Tuning a nanobody against a cupin domain protein

The target was an (S)-ureidoglycine aminohydrolase cupin domain-containing protein from Burkholderiales, with this sequence: MSIQIVHSSSTTNDLTNKGMVPVPLSEPACQIAALEVKVRERLDCKTGIWECSPGRFERQSASGEVMHILCGSGEFAARDGTVYAFKSGDTLFFPPDTYGTWTIQETLRKVYVLI

The starting nanobody was: QVQLQESGGGLVQAGDSLRLSCTTSGSTFSRYIMGWFRQAPGEEREFGASILTDGYTFYADSVKGRFTISRDNAKNTVYLQMNSLKAEDTAVYYCAAFDEDDDRYYGYEFYWGQGTQVTVSS

Predicted complex (target, then binder):
């Protein structure tokens, strides 16, 4: 039985390049890198470190999500017209069925947990 | 696991229309975001269009106004209607599927079809 640690999450080079975001809305398309952390006995929880280059993309999420921004900045524009700006140090709590447009202004890295 | 099969590609002249189809199997189709990507010779695969599970659609600027993506959940099929085709639309067109709550969204592994060639002659 062991606890998993991602040392120096904000600066680690252990993220794997994952290519473009699924629904890019800008050119060049945002590029993603990620390090997934699979928690023993909770493999149903998606957690890890995620990084995204500047640009815009559409995201559809059926799950709720907790995100802590390690570096970078951006905005989320919900479909009701509300815009949420965020930057390093912010923690975001998304309810299930959160749909909208992400704008990444400076390369953004976050810790994420889908709930 | 989902399997994707494209059809409808071919050789056409500039200005023509063509409709691509992509049929899925294995998994619940209505759960997936569906997309069409394309790859011209010597270039990287690039985004063309996507349709979300709730029907919203998104397009690359290069095809906006000319291409229309649609889905028929009863037939497990996504379509790409391509109008006013240009020589620069020549590419292999790939159907893609992904579930945004899956490792694949954060890990990027789309399910991909085999591709269908579209060639637009001037």
């Amino acid at each position: 039985m062991s606890i998993q640690i991602v040392h120096s999450s904000s600066t680690t080079n252990d993220l794997t390049n994952k290519g473009m975001v699924p629904v890019p809305l800008s050119e060049p398309a945002c590029q993603i890198a990620a390090l997934e952390v699979k928690v023993r006995e909770r493999l149903d929880c998606k957690t890890g470190i995620w990084e995204c280059s500047p640009g815009r993309f559409e995201r559809q999420s059926a799950s709720g999500e907790v995100m802590h921004i390690l570096c970078g900045s951006g905005e989320f524009a919900a479909r009701d017209g509300t815009v949420y700006a965020f930057k390093s140090g912010d923690t975001l709590f998304f309810p299930p069925d959160t749909y909208g447009t992400w704008t990444i202004q400076e390369t953004l890295r976050k810790v994420y947990v889908l709930i | 696991q989902v399997q994707l099969q494209e059809s409808g590609g071919g050789l056409v002249q500039a200005g023509d229309s063509l409709r691509l189809s992509c049929t899925t199997s294995g998994s619940t189709f209505s759960r997936y975001i569906m997309g069409w990507f394309r790859q011209a010779p010597g270039e990287e695969r690039e985004f063309g269009a996507s349709i979300l599970t709730d029907g919203y659609t998104f397009y690359a600027d290069s095809v906006k106004g000319r291409f229309t993506i649609s889905r028929d959940n009863a037939k497990n099929t996504v379509y790409l209607q391509m109008n006013s085709l240009k020589a620069e639309d020549t590419a292999v067109y790939y159907c893609a599927a992904f579930d945004e709550d899956d490792d694949r969204y954060y890990g990027y592994e789309f399910y991909w079809g085999q591709g269908t060639q579209v060639t637009v002659s001037s």

The site combined strands and loops. The binder's framework and CDR2 lay against the target loop running from Val21 to Leu25, CDR2 also met target Gln60 and Arg79, and CDR3 reached target Pro22, Trp50 and Glu65. Numbering is sequential along each chain, with no antibody scheme applied. All structures and binding changes here were computed, and none was measured. Each mutant carried swaps in the binder and was compared with the baseline, the best design up to that point.

1. The first mutant changed serine 50 to asparagine in CDR2 and glycine 107 to serine in CDR3. Ser50 had rested on target Val23, while Gly107 grazed target Lys18. The pair was predicted to fall far short of the baseline. No reliable binding arrangement emerged, so crowding by either larger side chain remained only a possibility.

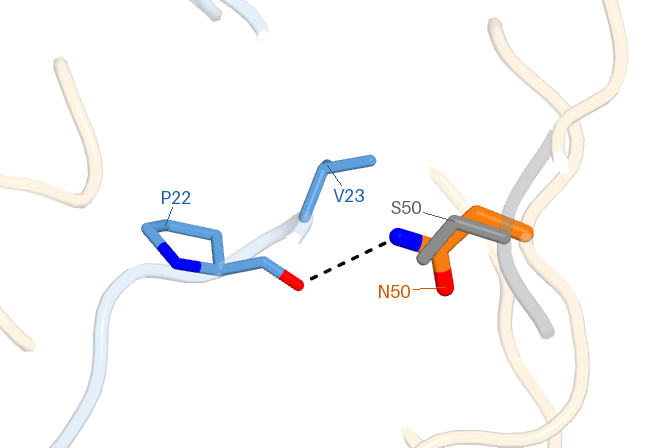
Serine 50 to asparagine near target Pro22 and Val23, with the old side chain gray, the new one orange and target residues blue. These views use one predicted model apiece and draw its polar contacts as dashes; only those that persist from model to model count as bonds in the text.

2. Next came phenylalanine 58 to tyrosine in CDR2 and tyrosine 108 to phenylalanine in CDR3. Phe58 had lain against target Val23, Leu25 and Glu58, and Tyr108 had brushed target Lys18 and Val21. These swaps left a much weaker predicted binder, with no trustworthy placement on the target. An added hydroxyl may have suited the largely nonpolar surroundings of binder position 58 poorly.

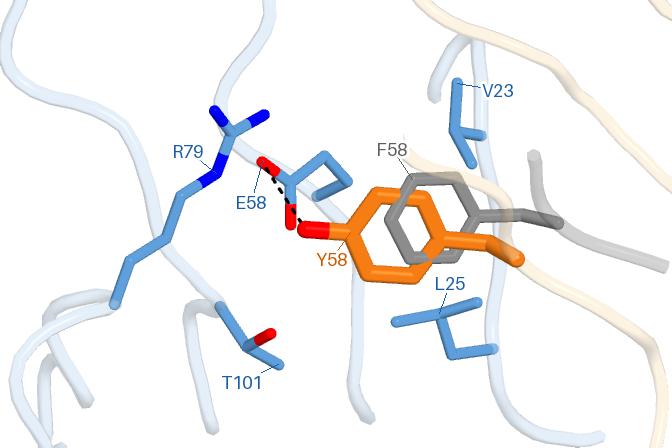
Phenylalanine 58 to tyrosine beside target Val23, Leu25 and Glu58.

3. Two CDR3 rings that pressed on target Pro22 were exchanged: phenylalanine 98 to valine and phenylalanine 110 to histidine. Modelled binding was roughly preserved, and the baseline stayed. The binder shifted, Val98 hardly reached the proline, and binder Tyr105 lost it. His110 covered target Met20 and Pro22 and hydrogen-bonded to the proline's backbone, perhaps offsetting those losses.

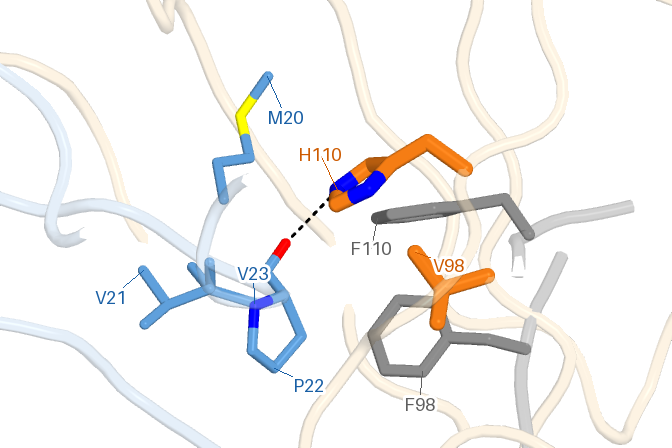
Phenylalanine 110 to histidine and phenylalanine 98 to valine along target Met20 to Val23.

4. This mutant combined isoleucine 33 to valine in CDR1 with serine 50 to aspartate. The old residues had touched target Gln60 and Val23, respectively. Predicted affinity was greatly reduced, and the complex could not be placed with confidence. Burying a charge against a valine is generally costly, though the shortened residue 33 could also have contributed.

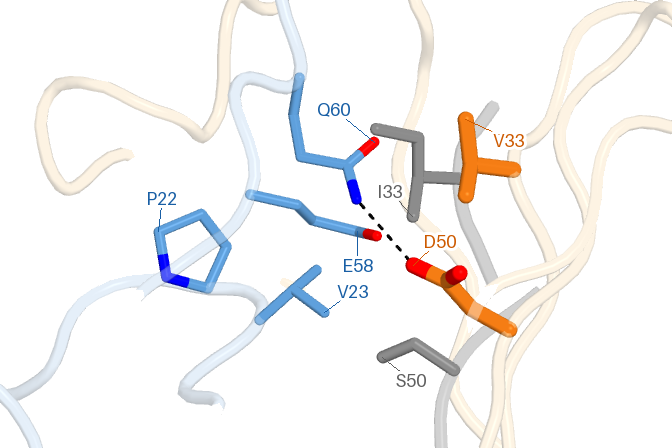
Serine 50 to aspartate and isoleucine 33 to valine near target Val23 and Gln60.

5. In CDR2, leucine 52 to phenylalanine accompanied tyrosine 56 to glycine. Leu52 had sat against target Gln60, and Tyr56 against target Arg79. The change badly hurt predicted binding and gave no dependable structure. Glycine left no side chain to cover the arginine, and the new ring at 52 may have been too bulky.

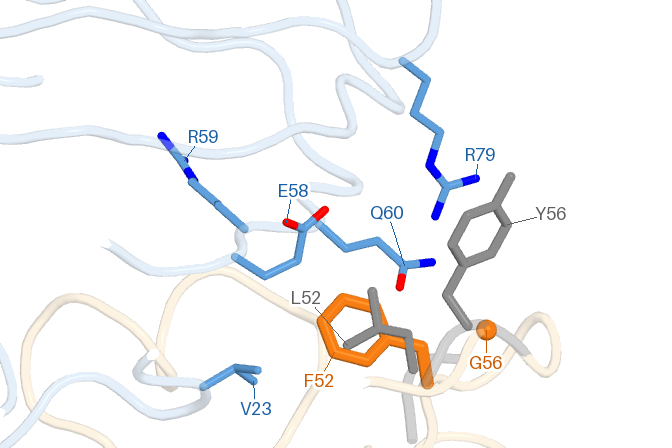
Leucine 52 to phenylalanine and tyrosine 56 to glycine near target Gln60 and Arg79.

6. Glutamate 100 to aspartate in CDR3 was paired with tyrosine 108 to phenylalanine. Glu100 had contacted target Gln60 and hydrogen-bonded to the backbone of target Ala62, while Tyr108 lay at the interface's edge. Calculations indicated a roughly neutral effect on complex formation, so neither swap was kept. Asp100 bonded to Gln60 instead, and Phe108 skimmed target Lys18. This tolerance made Phe58's hydroxyl addition the likelier problem in mutant 2.

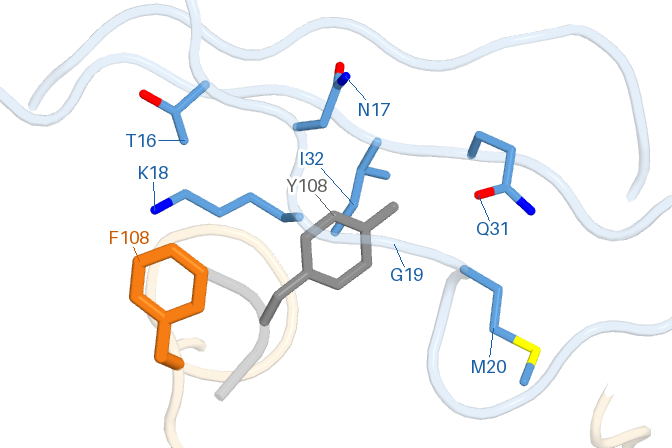
Tyrosine 108 to phenylalanine near target Lys18, Gly19 and Met20.

7. Serine 50 to alanine was tried with leucine 52 to phenylalanine, replacing contacts with target Val23 and Gln60. The mutant was predicted to underperform the baseline by a wide margin, without a credible bound arrangement. Alanine could hardly have crowded its neighbours, so the lost hydroxyl or the larger ring seemed more plausible causes.

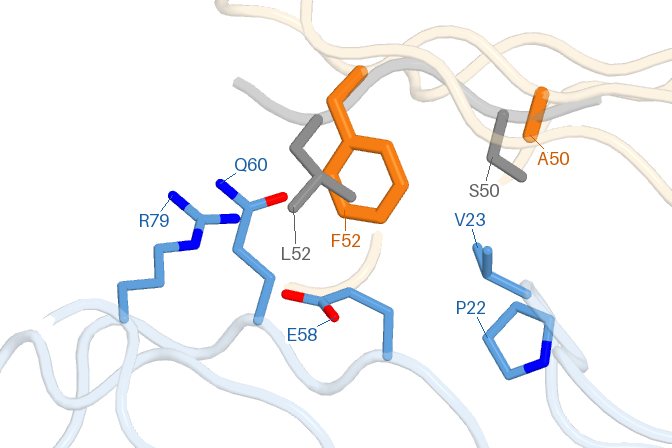
Leucine 52 to phenylalanine and serine 50 to alanine near target Val23, Glu58 and Gln60.

8. The swaps were tyrosine 56 to phenylalanine and phenylalanine 98 to leucine, at positions lying against target Arg79 and Pro22, respectively. They produced a far weaker binder in the prediction. Both new side chains kept those partners, so the contacts did not explain the drop.

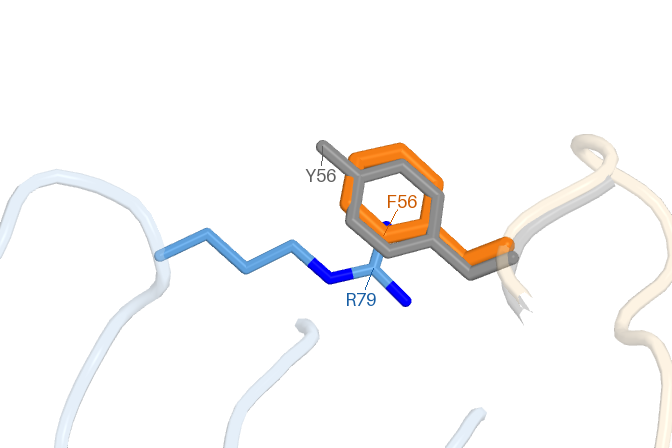
Tyrosine 56 to phenylalanine beside target Arg79.

9. This mutant joined tyrosine 56 to tryptophan, glycine 107 to alanine and phenylalanine 110 to methionine. The old residues had covered target Arg79, grazed target Lys18 and pressed on target Pro22, respectively. Computed binding was enhanced, and this became the baseline. Trp56 and Met110 kept their partners, while Ala107 lightly touched target Lys18 and Glu36. The broader ring may have suited arginine's flat, charged end, but no swap was tested alone.

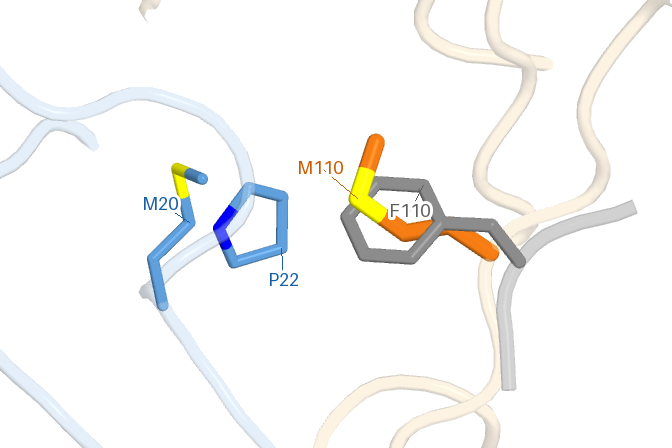
Phenylalanine 110 to methionine near target Met20 and Pro22.

10. Isoleucine 33 to serine, tryptophan 56 to arginine and phenylalanine 98 to tryptophan came together. Ile33 had lightly touched target Val23 and Gln60, Trp56 had covered target Arg79, and Phe98 target Pro22. Predicted affinity fell sharply. Arg56 formed a salt bridge with target Glu58 but sat near the like-charged Arg79. Trp98 added target Val23, yet binder Ser50 lost that contact and binder Thr53 lost its hydrogen bonds to Gln60. Repulsion and a loosened CDR2 probably outweighed the gains.

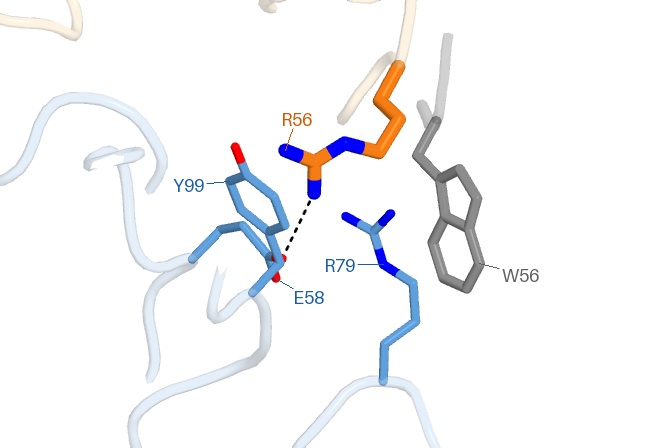
Tryptophan 56 to arginine among target Glu58, Arg79 and Tyr99.

11. In CDR3, tyrosine 105 to lysine accompanied tyrosine 108 to phenylalanine. Tyr105 had contacted target Pro22, Trp50, Phe57 and Arg59. In this baseline, Tyr108 lay on target Lys18, Gly19, Pro22 and Ile32 and bonded to the target's Met20 backbone. The change helped predicted binding and was carried forward. The binder shifted, Lys105 merely brushed target Lys46, and binder Tyr106 lost its bonds to target Glu65 and Lys110. Phe108 settled against target Lys18, Ile32, Ala34, Trp50 and Tyr112. Since that swap had brought no gain earlier, removing Tyr105 may have opened this largely hydrophobic patch to it.

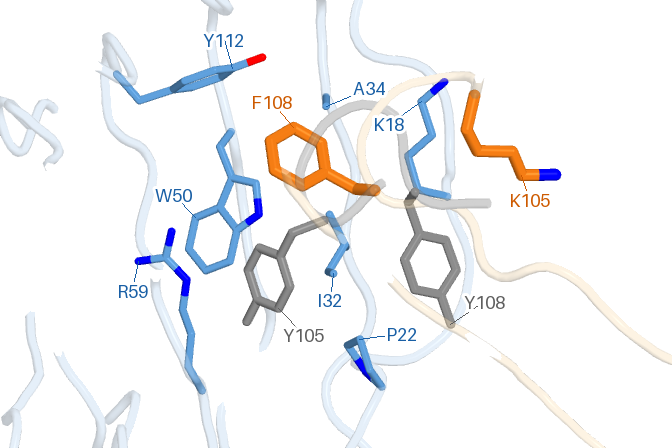
Tyrosine 108 to phenylalanine and tyrosine 105 to lysine around target Lys18, Trp50 and Tyr112.

12. Aspartate 54 to proline in CDR2 was combined with aspartate 102 to glycine in CDR3. Asp54 had formed a salt bridge with target Arg79, and Asp102 a backbone hydrogen bond to target Lys46. Calculations showed little effect on complex formation, and the baseline stood. Gly102 kept the bond, which needed no side chain. Pro54 and binder Trp56 now met target Tyr99, possibly compensating for the lost salt bridge.

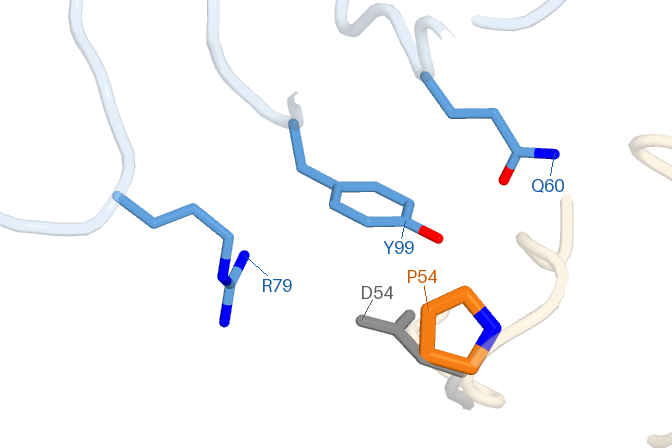
Aspartate 54 to proline near target Gln60, Arg79 and Tyr99.

13. Phenylalanine 98 to tryptophan came with two reversions, alanine 107 to glycine and methionine 110 to phenylalanine. Phe98 and Met110 had flanked target Pro22, and Ala107 had skimmed target Lys18, Glu36 and Tyr112. The set was predicted to underperform the baseline. Both new rings retained Pro22, and Phe110 added target Met20, but Gly107 made no lasting contact. A more flexible loop or crowding at the proline might have been responsible.

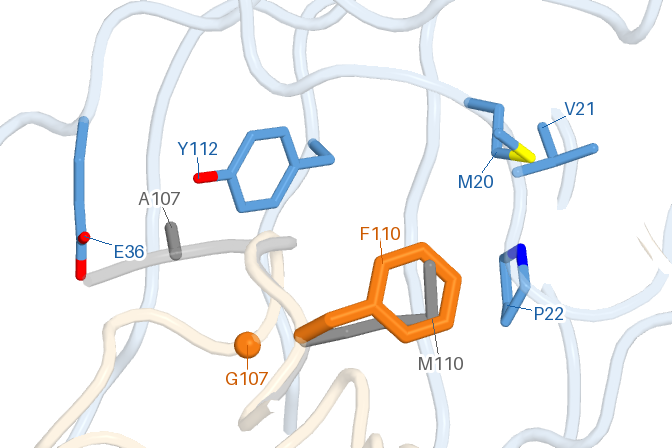
Methionine 110 to phenylalanine and alanine 107 to glycine near target Met20, Pro22 and Glu36.

14. The next swaps were phenylalanine 98 to methionine, on target Pro22, and phenylalanine 108 to asparagine, on the patch around target Trp50. They left a weaker predicted binder. The complex shifted, with Met98 still on the proline and Asn108 bonding to the backbone of target Lys18 and Met20. Those polar contacts apparently did not repay the lost hydrophobic packing. Binder Thr53 also lost its backbone bond to target Gln60.

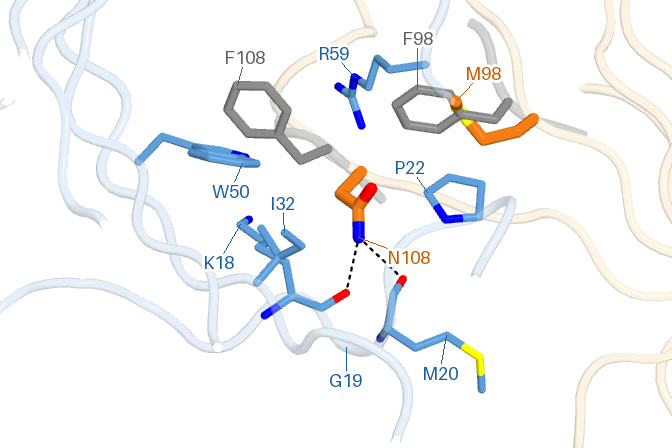
Phenylalanine 108 to asparagine and phenylalanine 98 to methionine near target Lys18, Met20, Pro22 and Trp50.

15. Isoleucine 33 to asparagine was paired with tyrosine 106 to leucine in CDR3. Ile33 had rested on target Gln60, while Tyr106 now only grazed target Lys18. Modelled binding was greatly diminished. In a shifted complex, Asn33 hydrogen-bonded to Gln60 and Leu106 found no stable partner. Binder Thr53 lost its packing and backbone bond to Gln60, suggesting that the new bond came at the expense of CDR2's fit.

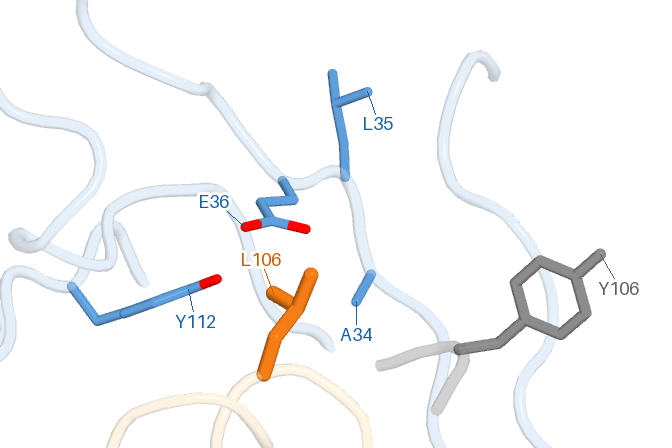
Tyrosine 106 to leucine near target Ala34, Glu36 and Tyr112, with the old binder overlaid on the new pose.

16. This mutant carried aspartate 54 to tryptophan, aspartate 101 to asparagine and phenylalanine 108 to proline. The old residues had paired with target Arg79, hydrogen-bonded to target Ser63 and covered the target's Trp50 patch, respectively. Predicted affinity dropped steeply. The binder moved, Trp54 met target Gln60 and Tyr99, and Asn101 bonded to the target's Ala62 backbone. Pro108 held no steady contact, and vacating the patch was a likely cost.

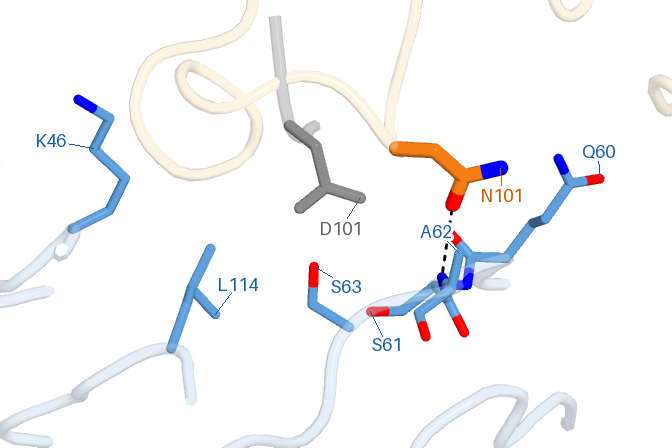
Aspartate 101 to asparagine near target Ser61, Ala62 and Ser63.

17. Leucine 52 to phenylalanine was combined with lysine 105 to serine. Leu52 had lain against target Gln60, and Lys105 had just reached target Lys46. The change severely hurt computed binding. Ser105 made no lasting contact, while Phe52 spread across target Val23, Glu58, Arg59 and Gln60. Binder Tyr106 regained its hydrogen bonds, but binder Thr53 lost its backbone bond to Gln60. As in the earlier Phe52 mutants, the ring may have been too large.

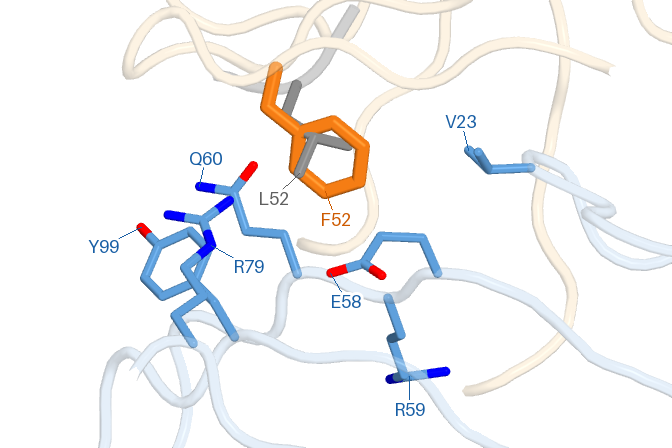
Leucine 52 to phenylalanine among target Val23, Glu58, Arg59 and Gln60.

18. In CDR3, aspartate 99 to arginine accompanied glutamate 100 to histidine. Asp99 had no regular partner, while Glu100 formed a salt bridge with target Arg59 but lay near the like-charged target Glu65. Calculations indicated that the pair favored complex formation, and it became the baseline. His100 rested on target Ser61 and hydrogen-bonded to Glu65, plausibly turning repulsion into attraction. Arg99 made no steady contact, though an indirect contribution remained possible.

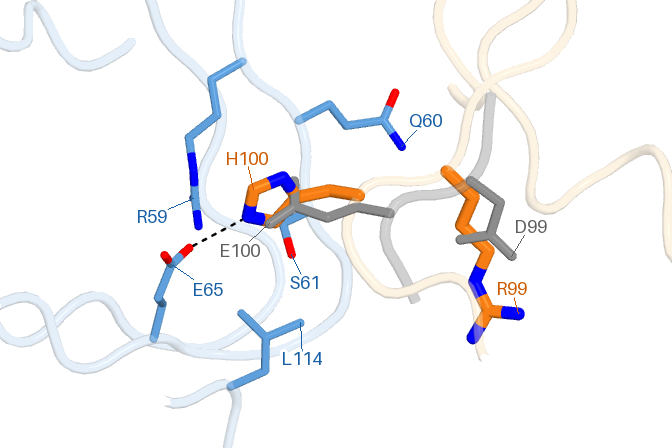
Glutamate 100 to histidine and aspartate 99 to arginine near target Arg59, Ser61 and Glu65.

19. Arginine 104 to lysine was tried with phenylalanine 108 to leucine. Arg104 had brushed target Lys46, and Phe108 had packed against target Lys18, Ala34, Trp50 and Tyr112. The mutant was predicted to trail the baseline by far. Lys104 contacted target Asp44 and Lys46, but Leu108 only grazed Lys18 and Trp50, and several CDR2 contacts disappeared. A hydrophobic side chain without the ring's reach seemed insufficient.

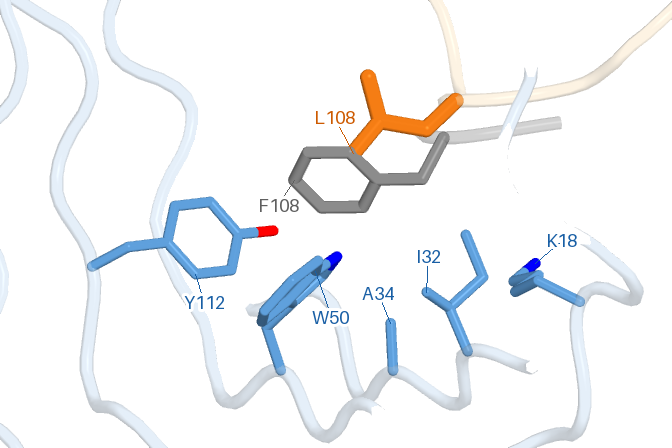
Phenylalanine 108 to leucine near target Lys18, Ala34, Trp50 and Tyr112.

The best design was mutant 18, which carried Trp56, Arg99, His100, Lys105, Ala107, Phe108 and Met110. It had a confidently modelled interface and was predicted to bind far better than the start. Its sequence was: QVQLQESGGGLVQAGDSLRLSCTTSGSTFSRYIMGWFRQAPGEEREFGASILTDGWTFYADSVKGRFTISRDNAKNTVYLQMNSLKAEDTAVYYCAAFRHDDDRKYAFEMYWGQGTQVTVSS

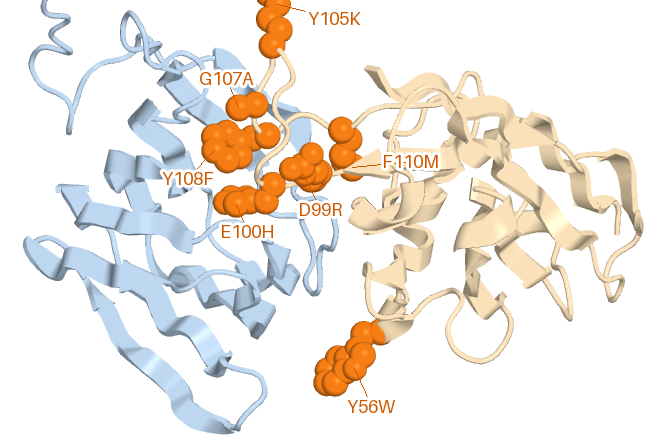
The final complex, with the target pale blue, the binder pale orange and side chains that differ from the start as orange spheres.

The predictions favored nonpolar cover for the target loop from Met20 to Leu25, supplied by binder Phe37, Phe47, Phe58, Phe98 and Met110, with a small Ser50 bonding to the loop's backbone. Around target Gln60, they favored binder Ile33, Leu52 and the hydrogen bonds of Thr53. Target Arg79 suited the broad ring of binder Trp56, while the neighbouring salt bridge from binder Asp54 appeared replaceable.

In CDR3, the predictions favored phenylalanine at 108 against target Trp50 and Tyr112, alongside lysine at 105, and histidine at 100 facing target Glu65. Binder Asp101 bonded to target Ser63, and binder Glu109 paired with target Lys18. They argued against replacing binder Ser50, enlarging Leu52, removing the ring at 108 or placing like charges near target Arg79 and Glu65. Because swaps always came in groups, these preferences remained inferences, and new contacts often failed to pay off when binder Thr53 lost its hold on target Gln60.